# Reading a nanobody interface with an Anisakis Apple domain protein

The target is an Apple domain-containing protein from the parasitic nematode Anisakis simplex.

Target sequence: MCTCFVKYEDRDMPLAVKPYSVVENPYDSSEESCLATCLQNSQCQGVVFGIVGGRDVFTCEFYDKQFNDELNDQLIYEPYVHTYFKKDTKCETQS

The binder is a nanobody, numbered here sequentially along its chain, as is the target.

Starting sequence: EVQLAESGGGLVEPGGSLRLSCAASGRTDGIYSLGWGRQAPGKQRELVATINRDGITHYVDSVKGRFTISRDNAKNTVYLQMNSLKPEDTAVYYCNARHFDFRGWRTSSWGQGTQVTVSS

A model of the two together, with the target as the first chain:
């Protein structure tokens, strides 16, 4: 799972960059399930996962934006929220 | 909806101080981050200071050590103490709230802004 993504810990996507999908029941999500969903969808290039706002609320958001230096520079510090970019190499779920 | 009302802007000499205040109202229970952005003439608006619900703060390098963000959760109010002000701090300062919309998707709200002018 971690070999298919580059993880930016405590870094959030700027809100001007919109996800194409957000999970309906974030409380049922885990880091592993969130990343696995992205790997199974060729549209998905990135994921935001974490606890937002200091509440016990998980978010799992999927993005079709490819990683680049401009986007990396725009990531915002947000504790407990992580951004993952899918690597250019071919990756498949291990489970 | 979240409504944000800023106050405290003004004209100050270099080296001076100002304290900005922002009161949040409306659907405030979904706010996970409060902050301040600024927009100087001819530039894009940038967040300069943020504070989350746990009190964890973040600052851009250009204001670190001079500006202090704080919040009063009981009043849904965020403050920006600006010290050692420089002419390059001249901008319209906007209060910012990052929160959830009705879909549960994250979104941002901004106030109307308050002018800060630092001139010799």
């Amino acid at each position: 799972m971690c070999t298919c993504f580059v993880k930016y810990e405590d870094r959030d996507m700027p809100l001007a960059v919109k996800p194409y999908s957000v999970v309906e029941n974030p409380y049922d999500s885990s880091e592993e399930s969130c990343l696995a969903t992205c790997l199974q969808n060729s549209q998905c290039q990135g994921v935001v996962f974490g606890i937002v706002g200091g509440r016990d609320v998980f978010t799992c958001e999927f993005y079709d934006k490819q990683f680049n230096d401009e986007l990396n520079d725009q990531l915002i510090y947000e504790p407990y929220v992580h951004t993952y970019f899918k690597k250019d190499t071919k990756c498949e779920t291990q489970s | 909806e979240v409504q944000l009302a800023e106050s405290g802007g003004g004209l100050v000499e270099p080296g001076g101080s100002l304290r900005l205040s922002c009161a949040a109202s409306g659907r405030t229970d979904g706010i996970y981050s409060l902050g301040w952005g600024r927009q100087a003439p001819g530039k894009q608006r940038e967040l300069v200071a943020t504070i989350n619900r746990d009190g964890i703060t973040h600052y851009v390098d250009s204001v670190k050590g001079r500006f202090t963000i704080s919040r009063d959760n009981a009043k849904n109010t965020v403050y920006l103490q600006m010290n050692s002000l420089k002419p390059e701090d001249t901008a319209v300062y906007y209060c910012n709230a990052r929160h959830f919309d009705f879909r549960g998707w994250r979104t941002s709200s901004w106030g109307q802004g308050t002018q800060v002018t630092v001139s010799s």

The target site comprises strand residues V22, V48, T59 and E61, together with loop residues D12, L15, V23, E24, V52, G53, R55, V57 and I76 through Y80. All structures and binding effects below came from computation, not from experiment.

Each mutant was built on, and compared with, the working design, meaning the best sequence so far. Residues belong to the binder unless marked as the target's.

## 1. R53->I and R106->F

R53 in CDR2 sat near the like-charged target R55. R106 in CDR3 formed salt bridges with target D12 and E61 and rested against target L15 and V52. Once both substitutions were in the sequence, predicted affinity was far lower. No reliable pose emerged, plausibly because phenylalanine cannot pair with carboxylates.

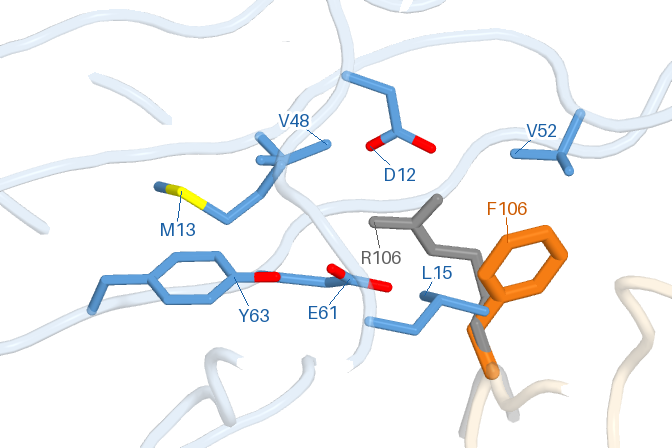
R106->F overlaid on the earlier pose near target D12 and E61, with the old side chain gray, the new one orange and target residues blue. The close-ups each come from a single predicted structure, whose polar contacts are dashed; the description keeps to bonds found in a majority of the models.

## 2. N52->E and S108->F

N52 in CDR2 grazed target P79, and S108 in CDR3 grazed target L15. Think of this pair as a predicted downgrade to binding. The mutant could not be placed with confidence. A new negative charge near target E78 may have been unwelcome.

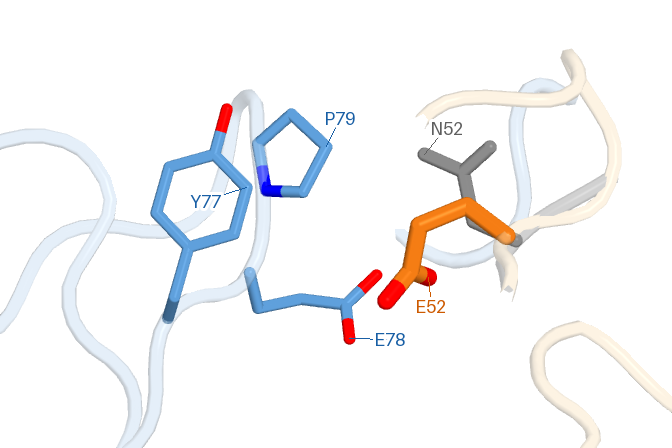
N52->E overlaid on the earlier pose beside target Y77, E78 and P79.

## 3. N52->D, I56->L, F100->M and W105->Q

N52 and I56 in CDR2 brushed target P79. In CDR3, F100 lay against target V52, and W105 covered target P19, S21 and V22. Carrying these substitutions, the binder was impaired in predicted binding. Its pose was uncertain, and losing aromatic surface or adding an acid could each have contributed.

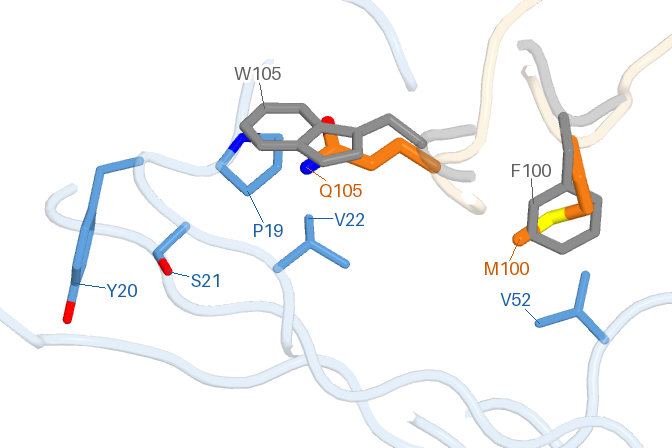
W105->Q and F100->M overlaid on the earlier pose near target P19, V22 and V52.

## 4. D29->Q and R53->G

D29 in CDR1 had no consistent partner, while R53 faced target R55. With both substitutions in place, predicted affinity was about the same, and the working design stood. Q29 made a backbone hydrogen bond to target R55, the new glycine skimmed target G53, and R106 lost touch with target V52. Relief of charge repulsion may have been offset by lost packing.

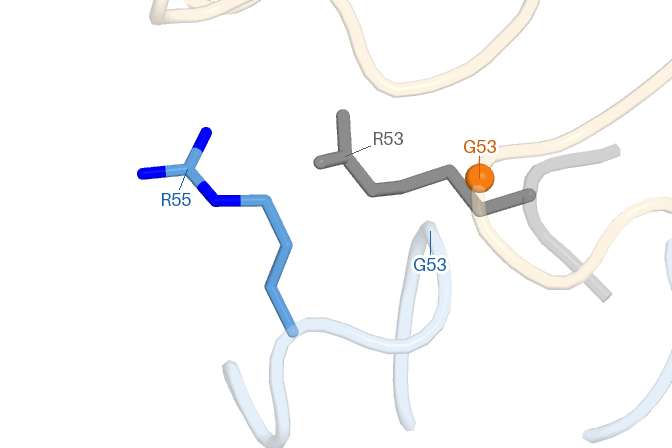
R53->G beside target G53 and R55.

## 5. W105->R and S108->Y

W105 lay across target P19, S21 and V22, and S108 just reached target L15. This pair amounted to a large predicted downgrade, with no dependable pose. Arginine probably made a poor cover for a largely nonpolar patch, though the tyrosine may share responsibility.

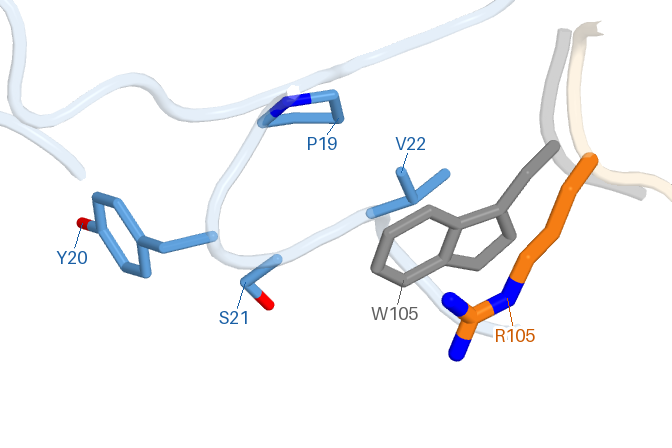
W105->R overlaid on the earlier pose near target P19, S21 and V22.

## 6. Y32->R, S33->K, T57->F and W105->L

In CDR1, Y32 leaned on target V52 and S33 grazed target E78. T57 in CDR2 had no regular contact, and W105 covered the patch around target V22. Carrying all four substitutions, the binder was heavily impaired in predicted binding. Its placement was unresolved, perhaps because aromatic rings were lost on separate loops.

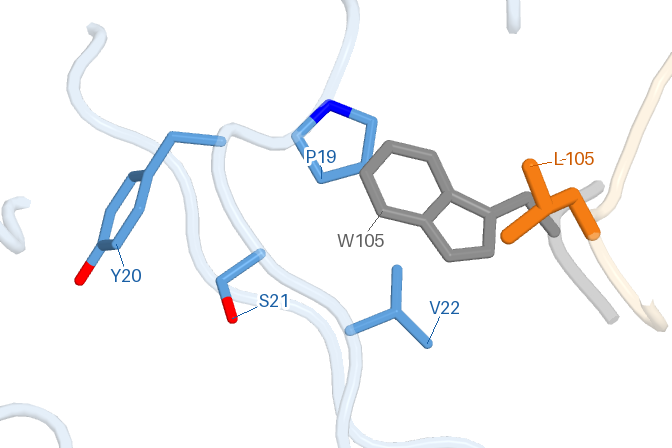
W105->L overlaid on the earlier pose near target P19, S21 and V22.

## 7. D29->Q and F100->L

D29 lacked a stable contact, and F100 rested on target V52. Once these substitutions were in, predicted affinity was essentially unchanged, and neither was kept. Q29 found no lasting partner, and L100 only brushed target V52. D54 gained a hydrogen bond to target Y80, while W105 left target S21 and R106 left target L15. The gains and losses seemingly balanced.

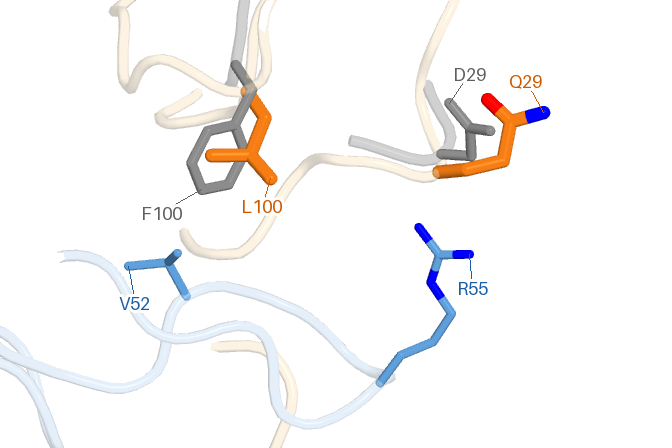
F100->L and D29->Q with target V52 and R55.

## 8. I56->L and R106->H

I56 lightly touched target P79, and R106 paired with target D12 and E61. Think of this pair as a steep downgrade in modelled binding. No trustworthy pose was found. Histidine is shorter than arginine and mostly neutral, so it likely served those acids poorly.

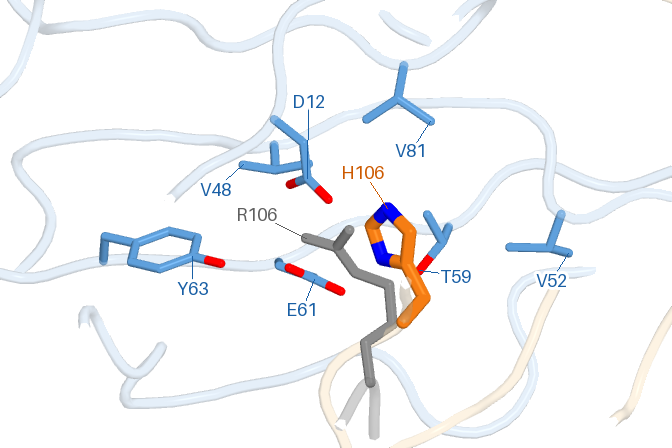
R106->H among target D12, V52 and E61.

## 9. D54->N and R98->G

D54 in CDR2 skimmed target G54. R98 in CDR3 lay against target L15 and formed a salt bridge with target E78. The binder carrying both substitutions was severely impaired in predicted binding and had no clear pose. Glycine offers neither charge nor side-chain packing and can loosen a loop, making it the likelier cause.

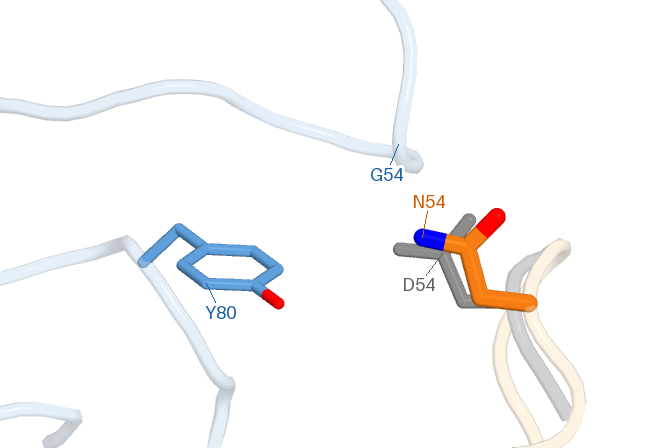
D54->N overlaid on the earlier pose near target G54 and Y80.

## 10. D29->E, Y32->M, N52->D and F100->L

D29 had no fixed partner, Y32 and F100 both contacted target V52, and N52 grazed target P79. Once these substitutions were in, predicted affinity was far lower, and the pose was undetermined. F100->L had been tolerated in mutant 7, which cast suspicion on the lost tyrosine or the acid at 52.

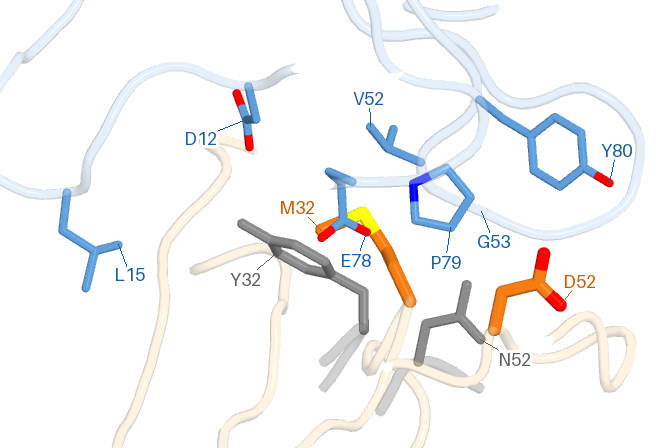
Y32->M and N52->D near target V52, E78 and P79.

## 11. Y32->D, R53->K, D54->M and F100->Y

Y32 and F100 rested on target V52, R53 neighboured target R55, and D54 brushed target G54. The set was a major predicted downgrade and gave no convincing pose. Aspartate at 32 would put charge against a valine, although no single cause was isolated.

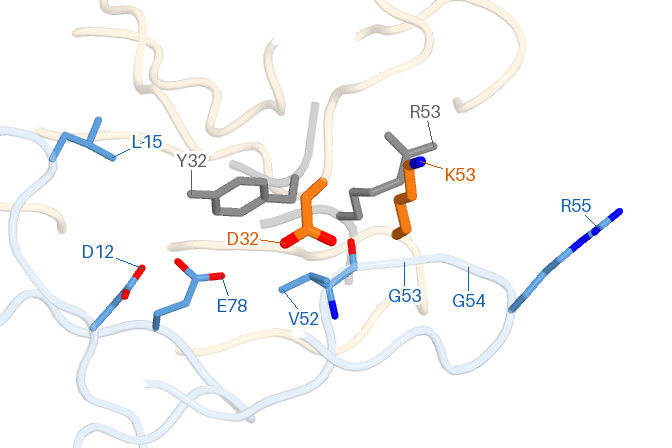
Y32->D and R53->K near target V52, R55 and E78.

## 12. D54->N and R106->T

D54 made glancing contact with target G54, while R106 bridged target D12 and E61. Carrying this pair, the binder was greatly impaired in predicted binding, with no settled placement. Short, neutral threonine presumably left those acids unpaired.

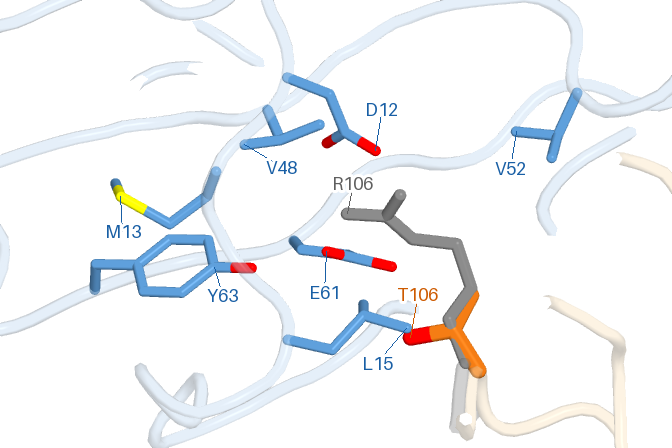
R106->T overlaid on the earlier pose near target D12, L15 and E61.

## 13. N52->T and R106->K

N52 only grazed target P79. R106 engaged target D12, E61, L15 and V52. Once both substitutions were in, predicted affinity was higher, and this became the working design.

T52 nestled against target P79, and K106 preserved the arginine's salt bridges and packing. R98 gained contact with target I76 and a hydrogen bond to the backbone of target Y77, while W105 left target S21. Threonine's methyl group probably suited the proline, and lysine kept the charge that the earlier replacements at 106 lacked. Their separate contributions were not tested.

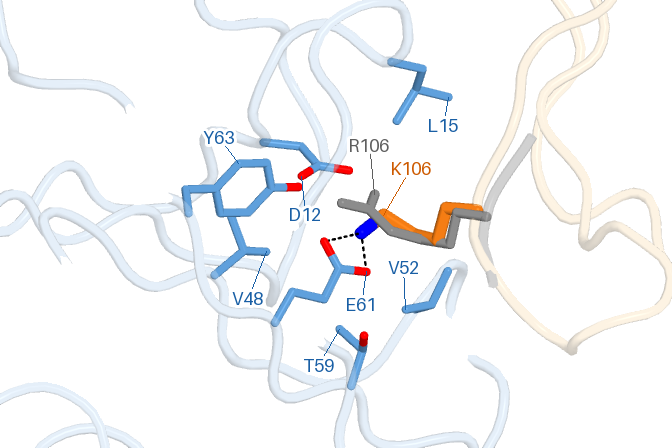
R106->K among target D12, L15, V52 and E61.

## 14. G30->S and S33->T

In CDR1, G30 brushed target R55 and S33 brushed target E78. Think of this pair as a predicted upgrade to binding, and both were carried forward. S30 had no persistent contact, but T33 hydrogen-bonded to target E78. Threonine's branching may have held its hydroxyl in position, though serine could also have helped by restraining the loop.

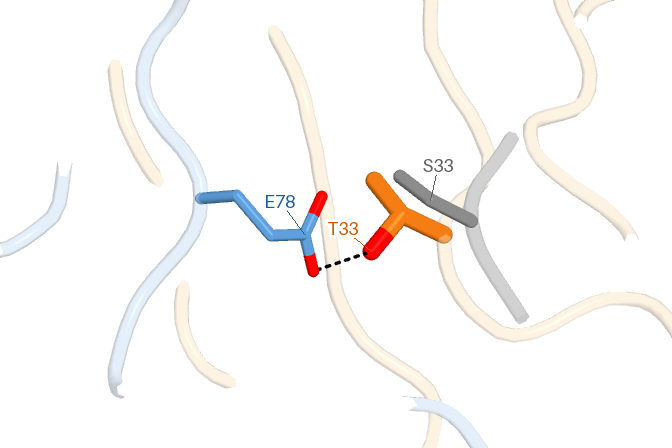
S33->T beside target E78.

## 15. I56->T, F100->Y, W105->Y and S108->Y

By now I56 lay on target P79 and Y80, F100 on target V52, W105 on target P19 and V22, and S108 on target L15. Carrying these substitutions, the binder was strongly impaired in predicted binding, and its pose was unreliable. Each new side chain bore a hydroxyl, which may have been costly to bury against mostly nonpolar partners.

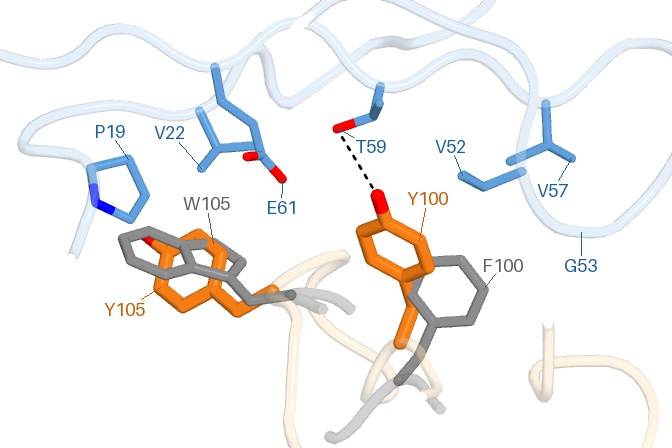
F100->Y and W105->Y near target P19, V22, V52 and V57.

## 16. H99->F, F100->L, W105->F and S108->F

H99 in CDR3 had no regular partner. F100 contacted target V52, W105 target P19 and V22, and S108 target L15. Once these substitutions were in, predicted affinity was higher, and all four joined the working design.

The pose shifted. L100 spanned target V52 and V57, F105 met target V22 and E24, and F108 covered target L15, while F99 stayed without a partner. Framework residues L47 and W110 reached target I76 and L15 respectively, I56 gained target Y77, and K106 left target L15.

Hydrocarbon side chains apparently suited these surfaces better than the hydroxyl-bearing set of mutant 15. Context likely mattered too, since L100 and F108 had each appeared in mutants that did not improve.

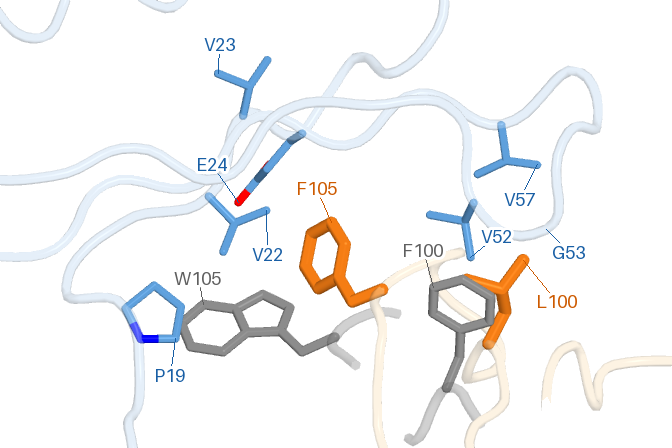
W105->F and F100->L near target V22, E24, V52 and V57.

## 17. R53->E, N96->I, L100->I and G104->F

R53 rested against target R55 despite their like charges. In CDR3, N96 grazed target L15, L100 contacted target V52 and V57, and G104 grazed target V57. Think of this set as a large predicted downgrade.

E53 did form a salt bridge with target R55, F104 met target E24 and P26, and F105 reached target P19. However, I96 had no consistent contact, I100 kept only target V52, I56 lost target Y77, and R98 lost target L15 and I76. The new contacts seemingly could not repay the disrupted packing.

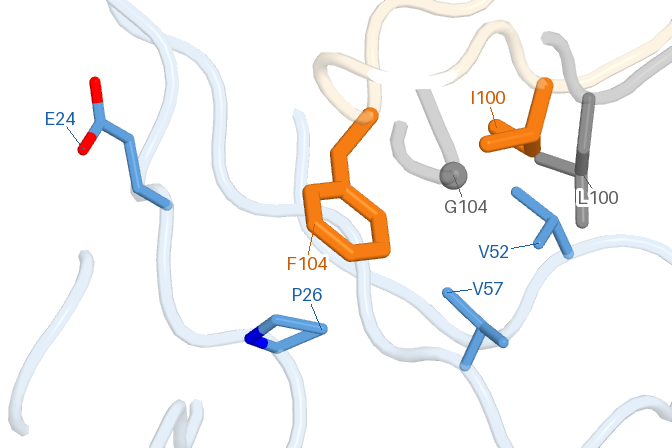
G104->F and L100->I near target E24, P26, V52 and V57.

## 18. R53->Y and R98->K

R53 lay against target R55. R98 contacted target L15 and I76, hydrogen-bonded to the backbone of target Y77 and paired with target E78. Carrying both substitutions, the binder was far weaker in predicted binding, so the working design stood.

Y53 settled on target G53 and G54, and hydrogen bonds appeared from D29 to target R55, through backbone, and from D54 to target Y80. K98 retained only the salt bridge, while L47, I56 and F105 lost target I76, Y77 and E24 respectively. Charge alone was probably insufficient at 98, where arginine's broad guanidinium group could also pack and donate hydrogen bonds.

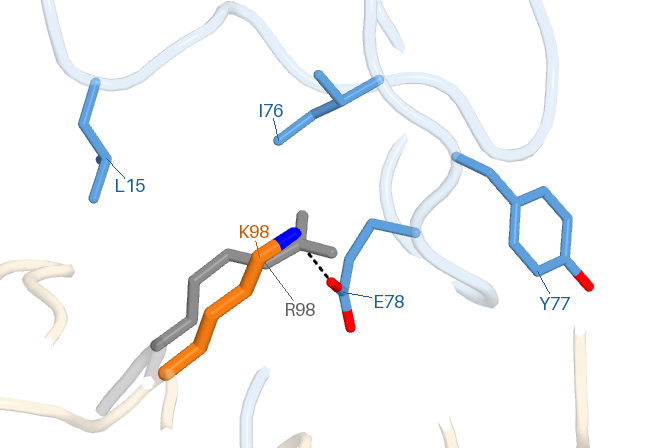
R98->K beside target L15, I76, Y77 and E78.

## The resulting design

Mutant 16 was the best overall, combining G30->S, S33->T, N52->T, H99->F, F100->L, W105->F, R106->K and S108->F. Its predicted binding was far better than that of the start, with moderate confidence in the modelled interface.

Final sequence: EVQLAESGGGLVEPGGSLRLSCAASGRTDSIYTLGWGRQAPGKQRELVATITRDGITHYVDSVKGRFTISRDNAKNTVYLQMNSLKPEDTAVYYCNARFLDFRGFKTFSWGQGTQVTVSS

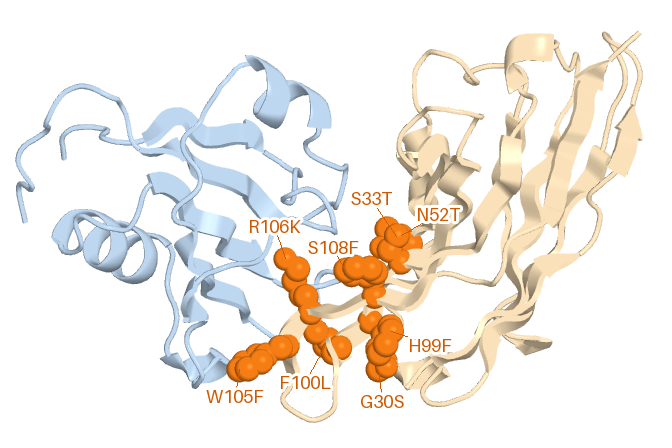
The final complex, with the target pale blue, the binder pale orange and side chains that differ from the start as orange spheres.

## What this target wants from a binder

The predictions favored positive side chains facing the target's acids: lysine or arginine at 106 for target D12 and E61, and arginine at 98 for target E78 and its neighbours. Threonine at 33 also hydrogen-bonded to target E78.

Around these, they favored close, largely nonpolar packing. Y32 and L100 covered target V52, F105 covered target V22, and F108 and W110 covered target L15. L47, T52, I56 and H58 lined the target loop from I76 to Y80.

Because substitutions came in groups, the warnings remain inferences. The predictions disfavored losing the charge at 106, replacing R98 or Y32, placing acids at 52, and putting polar groups at 105 or tyrosine at 100 or 108. The like-charge pairing of R53 with target R55 looked like an obvious flaw, yet no mutant that changed it improved predicted binding.